# Shaping a minibinder against RSH1

A phenylalanine on one strand of the target lay at the centre of this site, with two helices of a 91-residue minibinder resting against it. The target was the putative chloroplastic GTP diphosphokinase RSH1 from Pentapetalae, possibly a single domain of it.

Target sequence: MSSREFVDTITRDLLGSRVFVFTPGGEIKHLPKGATVIDYAYMIHTEIGNKMVAAKVNGNLVSPLHVLANAEVVEIITYNIVY

Starting binder: SVEEILRALENFLLAAVDFVNDPELDRELDRRRREFLRLAREMGIPEAAEFERVAEELDRLVREGGIRDPAVFKRLLDRIERIERAVRARQ

Here is the predicted structure of the unmutated complex.
């Protein structure tokens, strides 16, 4: 799917415009640089963002406003299950 | 141009990540690899050999599964960022 203009303005400009993070299960996700833990949670799913109660990066609790860095392992903790 | 090759590298990297998650995307990965290497070879800039070594390393990580190791992947990304900064600083 390549309807790209409105989504891609930020991501097209530079190689360094993306940050890559890992799920605890080993999947790789990418977001625009400057994205935070809460941005990541909503990217996964709106419900996950709405239900987030904590987040861990590389095993350490972080603020929802933590800015993601490359290769961080990001765990989102919600009311029902951990993502 | 510099922007063109850097975009092609990013497209290749994203295709590699997508392929790891979905091996049916092998043709798209091959296409983006070829486009990146074509640009790297045609530009005649000092960084061309380094770009080719990045492509070889990315291919290896995909084949061997090392791309899923966060420390290994981070080292690749850091290397790419250093090359990008060097190339842009000459512009």
């Amino acid at each position: 799917m390549s309807s790209r203009e409105f989504v891609d303005t930020i991501t097209r400009d530079l190689l360094g415009s993306r940050v890559f993070v890992f799920t605890p299960g080993g999947e790789i996700k990418h977001l625009p640089k400057g994205a935070t833990v809460i941005d990541y949670a909503y990217m996964i799913h709106t419900e996950i963002g709405n239900k987030m109660v904590a987040a861990k990066v590389n095993g350490n609790l972080v603020s929802p406003l933590h800015v993601l860095a490359n290769a961080e392992v990001v765990e989102i903790i919600t009311y029902n299950i951990v993502y | 141009s510099v922007e063109e090759i850097l975009r092609a590298l990013e497209n290749f990297l994203l295709a590699a990540v997508d392929f790891v998650n979905d091996p049916e995307l092998d043709r798209e990965l091959d296409r983006r690899r070829r486009e990146f290497l074509r640009l790297a070879r045609e530009m005649g800039i000092p960084e061309a050999a380094e770009f080719e070594r990045v492509a070889e390393e990315l291919d290896r990580l995909v084949r061997e599964g090392g791309i899923r190791d966060p420390a290994v992947f981070k080292r690749l990304l850091d290397r790419i960022e250093r090359i990008e900064r060097a190339v842009r600083a000459r512009q």

All structures and verdicts here came from computation, and no affinity was measured. Each variant was built on the best design so far, called the template, and compared with it. Changes were carried forward only when a variant became the new template.

## The strand face and its flanks

The first variant combined V17Y and K74I. In binder helix 1, Val17 had packed against target Phe20 and Ile28, while Lys74 in helix 4 had rested on target Ala71. Per the model, the pair probably lowered affinity sharply. No reliable pose emerged. Tyrosine may have been too bulky for valine's place, though the two changes were not separated.

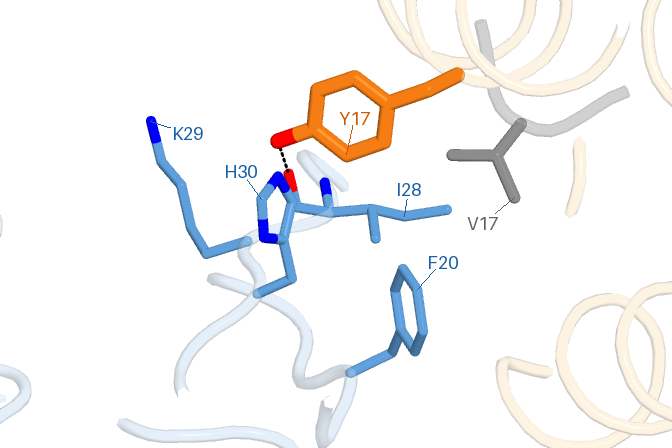
V17Y near target Phe20, Ile28 and His30, with the old side chain gray, the new one orange and target residues blue. Here and below, any dashes link polar atoms that lie close in one sampled model; the description keeps to bonds found in a majority of the models.

F73I replaced a helix 4 ring that had lain against target Phe20 and Phe22. After this change, the binder was predicted to hold on far more loosely than the template, and it could not be placed with confidence. Isoleucine is also hydrophobic, so the loss suggested that these target rings needed a partner with phenylalanine's reach and flat face.

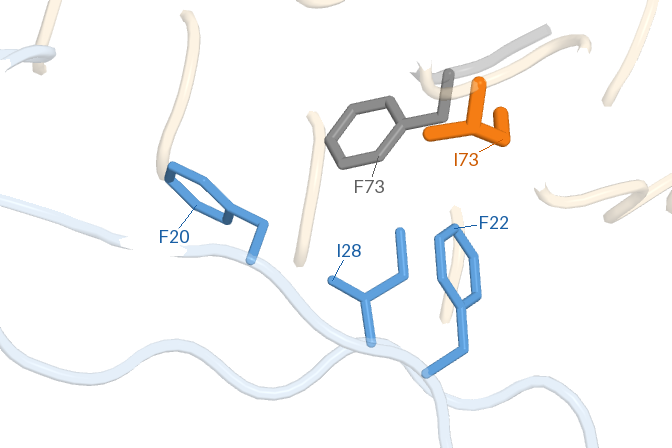
F73I beside target Phe20, Phe22 and Ile28.

Next came E10I and I80L. Glu10 in binder helix 1 had grazed target Leu14, Leu15 and Arg18, and Ile80 in helix 4 had no lasting contact. What followed for predicted binding was no net effect. The pose shifted: binder Ile10, Leu13 and Glu81 packed on target Leu15, and Leu80 brushed it. The added contact brought no evident benefit in this arrangement.

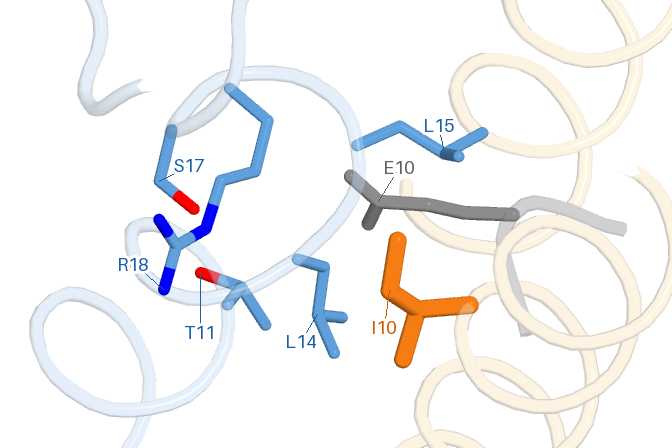
E10I near target Leu14, Leu15 and Arg18.

K74R and I80V altered the binder lysine that touched target Ala71 and the still unengaged Ile80. Afterwards, the binder was expected to bind much as before. Arg74 kept the Ala71 contact, plausibly because arginine offers a similar hydrocarbon stem, and Val80 only skimmed target Leu15. Binder Glu10 gained packing on target Leu14, while binder Glu81 lost its hydrogen bond to target Asn70.

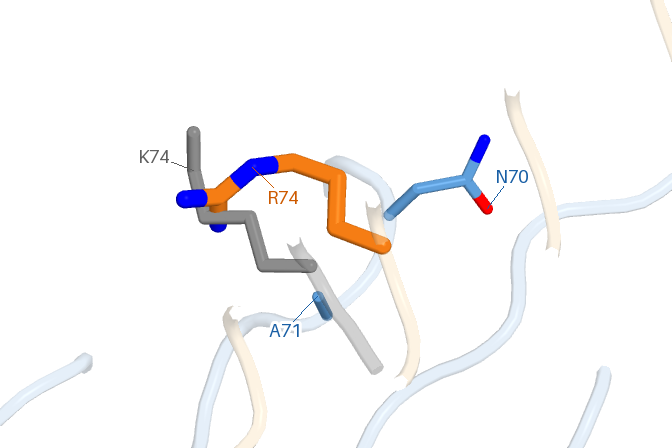
K74R beside target Asn70 and Ala71.

## The loop beside target Phe22

R68I and D69V came together where a binder loop entered helix 4. Arg68 had hydrogen-bonded to the backbone of target Gly26, and Asp69 had lightly touched target Phe22. In the model, this variant seemed to bind more strongly, and it became the template. Ile68 merely grazed Phe22, Val69 made no persistent contact, and binder Glu81 lost its bond to target Asn70. The contacts did not explain the gain.

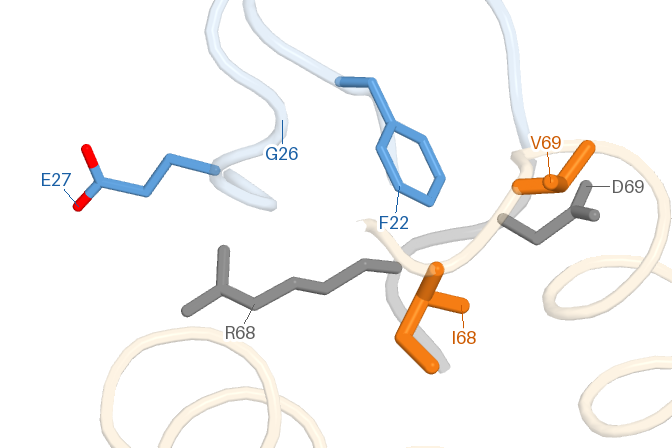
R68I and D69V near target Phe22, Gly26 and Glu27.

I68R then restored arginine in place of the binder isoleucine that grazed target Phe22. By the model's reckoning, this variant was about as good a binder as the template. Arg68 packed on target Gly26 and recovered the backbone hydrogen bond, which apparently added little. This pointed to D69V as the source of the earlier gain, perhaps because it removed a charge beside an aromatic surface.

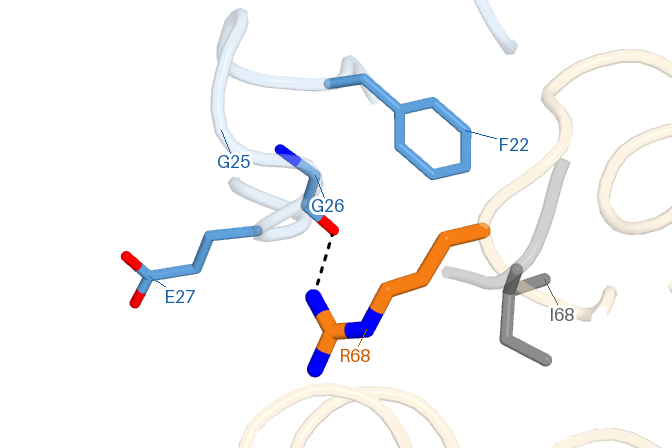
I68R near target Phe22 and Gly26, with the old binder overlaid on the new pose.

## The binder's outer positions

R7H changed a helix 1 arginine that had no regular partner on the target. Per the model, it probably did not alter affinity. His7 just reached target Leu14, and the position seemed too peripheral for the exchange to matter.

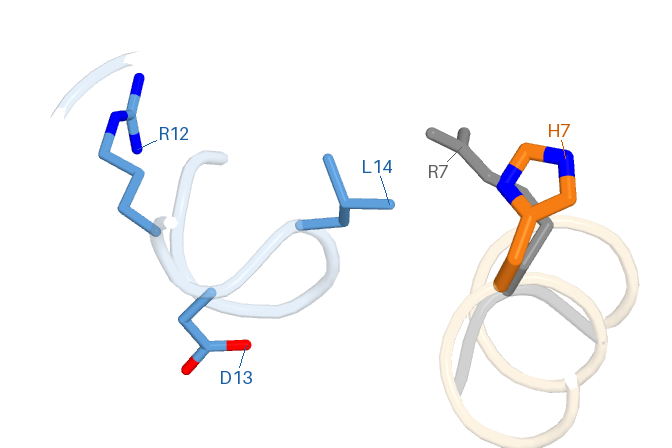
R7H near target Arg12, Asp13 and Leu14.

A40I enlarged a residue in binder helix 2 that stood clear of the target. After this change, the binder was predicted to hold on more tightly, and the variant became the template. Ile40 also stayed out of contact. However, binder Ile68 now packed on target Phe22, Glu81 formed a salt bridge with target Lys33, and Glu84 hydrogen-bonded to the backbone of target Leu15. The larger side chain may have acted indirectly, by adjusting how the helices sat together.

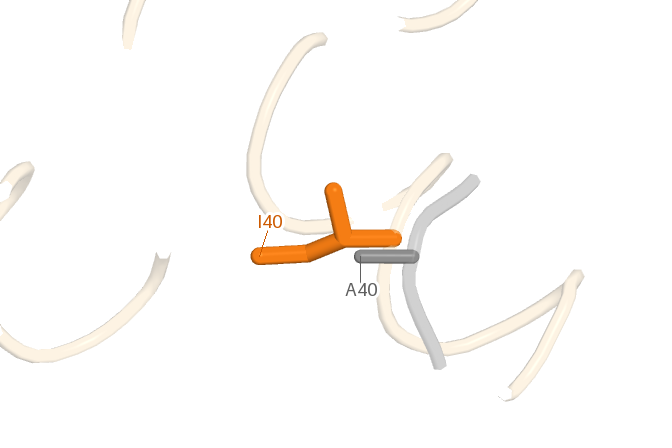
A40I, with no target residue close enough to be drawn.

## Along binder helix 1

The binder was next changed by V17S and V20I. Both valines had packed on target Ile28, and Val17 on target Phe20 too. What followed for predicted binding was impairment. The new residues kept those partners, but binder Leu9 and Leu13 left target Leu15, and binder Glu10 lost a salt bridge to target Arg18. Polar serine may have suited the greasy surface poorly, or isoleucine may have crowded it.

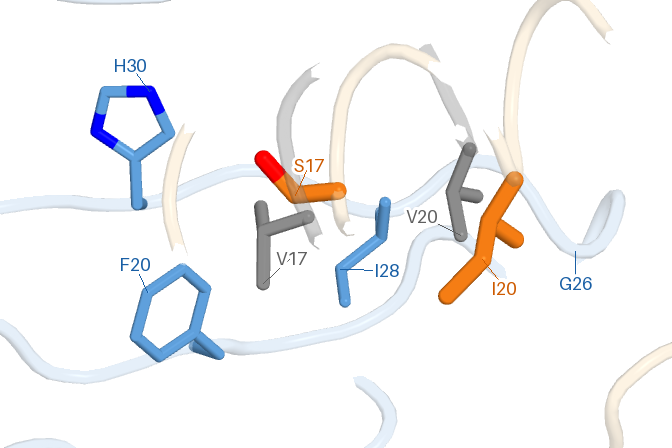
V17S and V20I near target Phe20 and Ile28.

E3A and E10A removed two acidic binder side chains. Glu3 had only brushed target Leu14, whereas Glu10 had packed on target Leu15 and paired with target Arg18. Afterwards, the binder was expected to bind far more loosely, and no dependable pose was found. Glu10 had more to lose, although neither change was tested alone. Since isoleucine had been tolerated there earlier, side-chain bulk may have mattered more than charge.

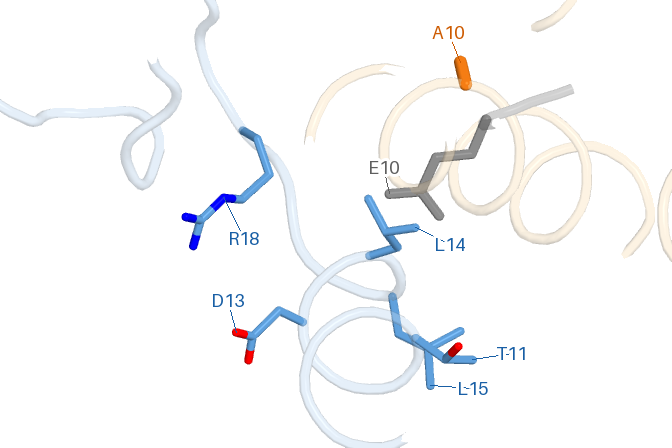
E10A near target Leu14, Leu15 and Arg18.

L13I was paired with R88Y. Binder Leu13 had spanned target Leu15 and Phe20, and Arg88, late in helix 4, had skimmed target Leu14. This variant seemed, in the model, to bind about as strongly as the template. Ile13 kept only Phe20, and the binder also lost its Leu9 packing and Glu10 salt bridge. Tyr88 settled against target Thr11, possibly offsetting those losses.

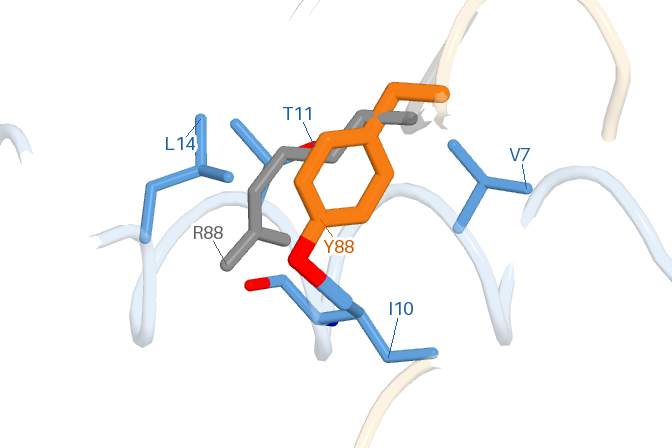
R88Y near target Thr11 and Leu14, with the old binder overlaid on the new pose.

## Around target Phe22 and Ile28

I68K put a charge in the binder loop, where isoleucine had packed on target Phe22. By the model's reckoning, this variant was a weaker binder than the template. Lys68 hardly reached the ring, binder Val20 left target Ile28, and the Glu10 salt bridge disappeared. Arginine had been tolerated here before, so lost packing in this particular template was a likelier cause than charge itself.

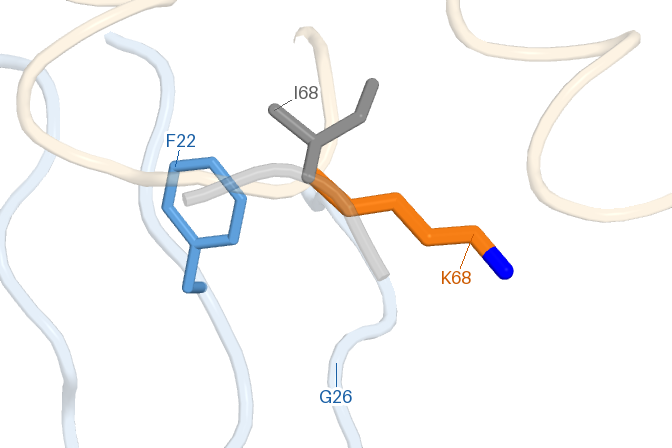
I68K beside target Phe22 and Gly26.

N21H and P70L touched both contacting helices. Binder Asn21 had packed on target Glu27 and hydrogen-bonded to the backbone of target Ile28. Binder Pro70 had nestled against target Phe22, Ala71 and Val73. Per the model, the pair probably reduced affinity greatly, and no trustworthy pose remained. Either a broken hydrogen bond or the loss of proline's compact fit could have been responsible.

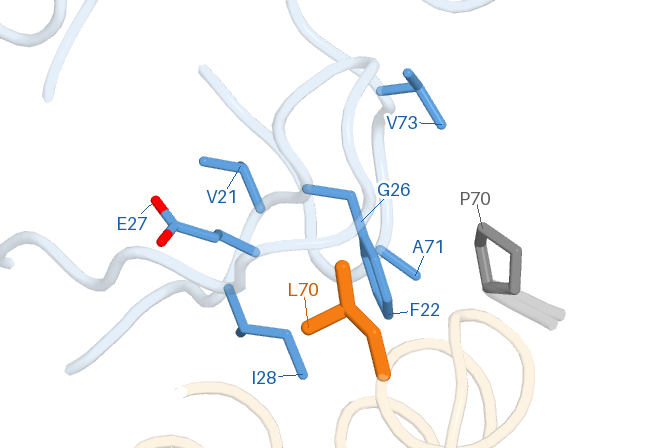
P70L near target Phe22, Ala71 and Val73, with the variant overlaid on the earlier design's pose.

V17M and V20L lengthened the binder valines resting on target Ile28, the first of which also touched target Phe20. After these changes, the predicted hold was much looser than the template's. Met17 retained both partners, but Leu20 scarcely met Ile28. Binder Asn21 lost its packing and backbone hydrogen bond, and binder Pro70 left target Ala71. The longer side chains may have propped the helix away from the strand.

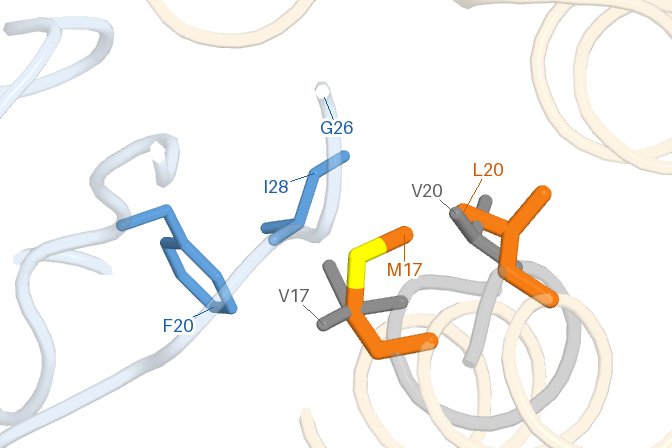
V17M and V20L near target Phe20, Gly26 and Ile28.

## The target's Leu15 patch and neighbouring strands

The binder was then changed by I68K and I80L together. Ile68 had packed on target Phe22, and Ile80 by now lay against target Leu15. What followed for predicted binding was enhancement, and this variant became the template. Lys68 had no stable contact, while Leu80 stayed on Leu15. Binder Glu10 traded its salt bridge for a hydrogen bond to the backbone of target Leu14, despite nearing the like-charged target Asp13. Binder Leu14 left target Phe20 and His30.

Because I68K alone had been unfavorable, the gain pointed to I80L, whose different branching may have seated the target's helix better. Context seemed to matter, since I80L had given no advantage alongside E10I.

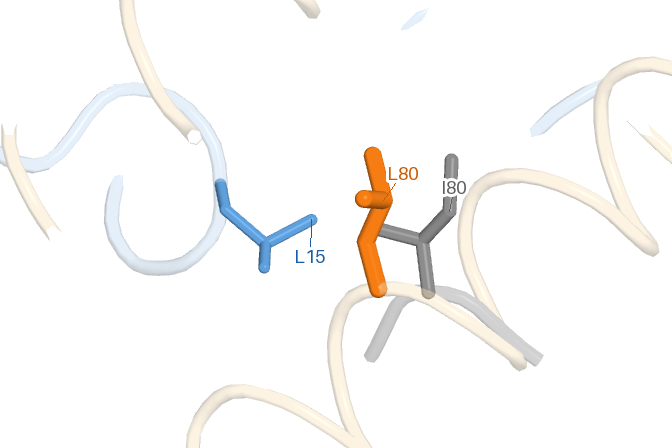
I80L beside target Leu15.

V20F and E84N followed. Binder Val20 had packed on target Ile28, and Glu84 in helix 4 had lain on target Leu15, near the negative charge of target Asp13. Afterwards, the binder was expected to bind more loosely. The new contacts looked attractive: binder Phe20 reached target Phe22 as well as Ile28, and Asn84 hydrogen-bonded to Asp13. However, binder Glu10 lost a hydrogen bond to the Leu15 backbone, and binder Leu13 left target Leu14. The bulky ring may have displaced helix 1, though its effect was not isolated.

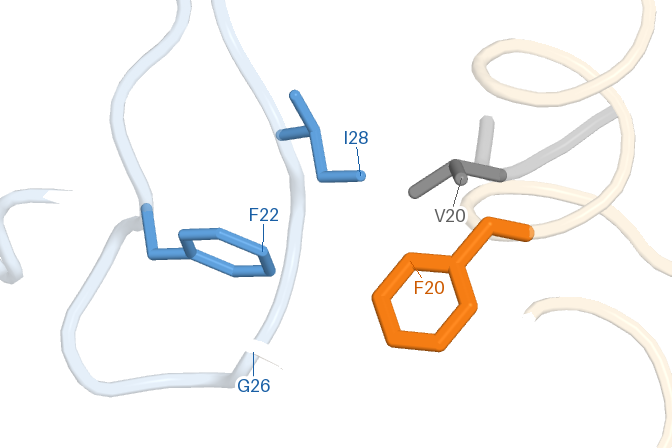
V20F near target Phe22, Gly26 and Ile28.

L13F and N21K both lay in binder helix 1. Leu13 had touched target Leu14, Leu15 and Phe20, while Asn21 had met target Glu27 and bonded to the Ile28 backbone. In the model, this variant seemed to bind far less strongly. Phe13 kept leucine's partners, but Lys21 packed on Ile28 without the hydrogen bond. Binder Glu10 also lost its hold on target Asp13 and the Leu14 backbone. Weakening both polar anchors may have loosened the helix.

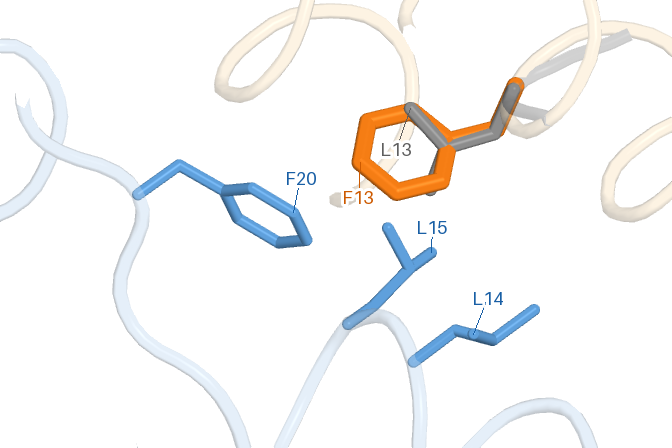
L13F beside target Leu14, Leu15 and Phe20, with the old binder overlaid on the new pose.

P70E replaced the proline near the start of binder helix 4, which had packed on target Phe22 and Val73. By the model's reckoning, this variant was a much weaker binder, with no convincing pose. A charge probably suited that nonpolar spot poorly. The earlier variant carrying leucine here had also fared badly, so proline's shape and rigidity may have counted too.

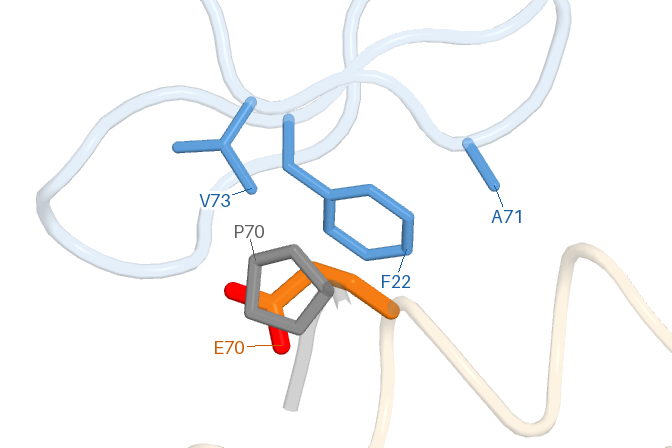
P70E near target Phe22, Ala71 and Val73.

V20T swapped a methyl group for a hydroxyl on the binder valine that touched target Ile28. Per the model, it probably lowered affinity steeply. Thr20 made no lasting contact and the pose shifted, with binder Glu10 returning to target Arg18 and leaving the Leu14 backbone. Threonine is close to valine in size, so polarity was the likely problem.

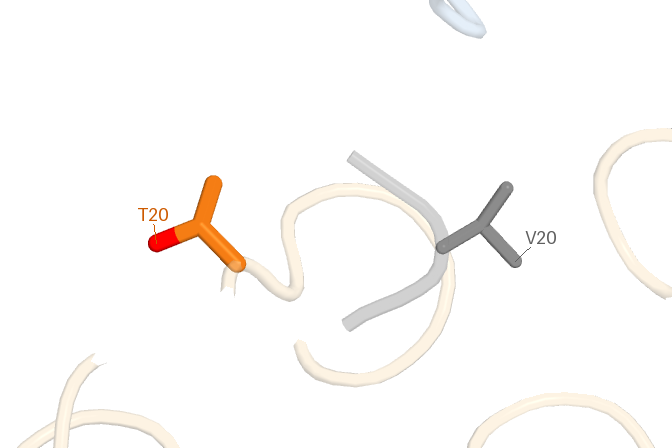
V20T, with the old binder overlaid on the new pose and no target residue close enough to be drawn.

## The whole interface

The best design carried A40I, R68K, D69V and I80L. It was predicted to bind far better than the starting binder, with a confidently modelled interface.

Final binder: SVEEILRALENFLLAAVDFVNDPELDRELDRRRREFLRLIREMGIPEAAEFERVAEELDRLVREGGIKVPAVFKRLLDRLERIERAVRARQ

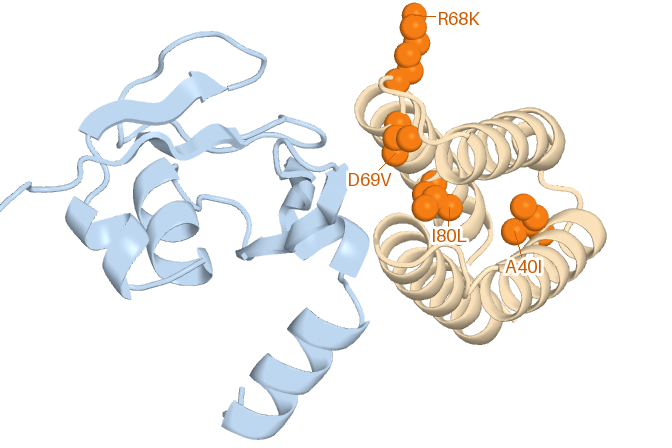
The final complex, with the target pale blue, the binder pale orange and side chains that differ from the start shown as orange spheres.

The predictions favored a closely fitted hydrophobic face over target Phe20, Phe22 and Ile28. On the binder, this meant an aromatic ring at position 73, compact proline at 70 and small nonpolar valines at 17 and 20, with Leu13 and Leu77 also covering target Phe20. Leucine at binder position 80 suited target Leu15. At the edges, the favored design used binder Glu10 and Asn21 to hydrogen-bond to the target backbone, although the evidence for each came from paired changes.

The predictions also favored valine over aspartate at binder position 69 and isoleucine over alanine at 40, away from the interface. Position 68 depended on its surroundings, and position 7 tolerated a swap. The changes to avoid were removing the ring at 73, adding charge at 70 and adding polarity at 20. Variants with larger side chains at 17 or 20 were also consistently disfavored, even when they made new contacts.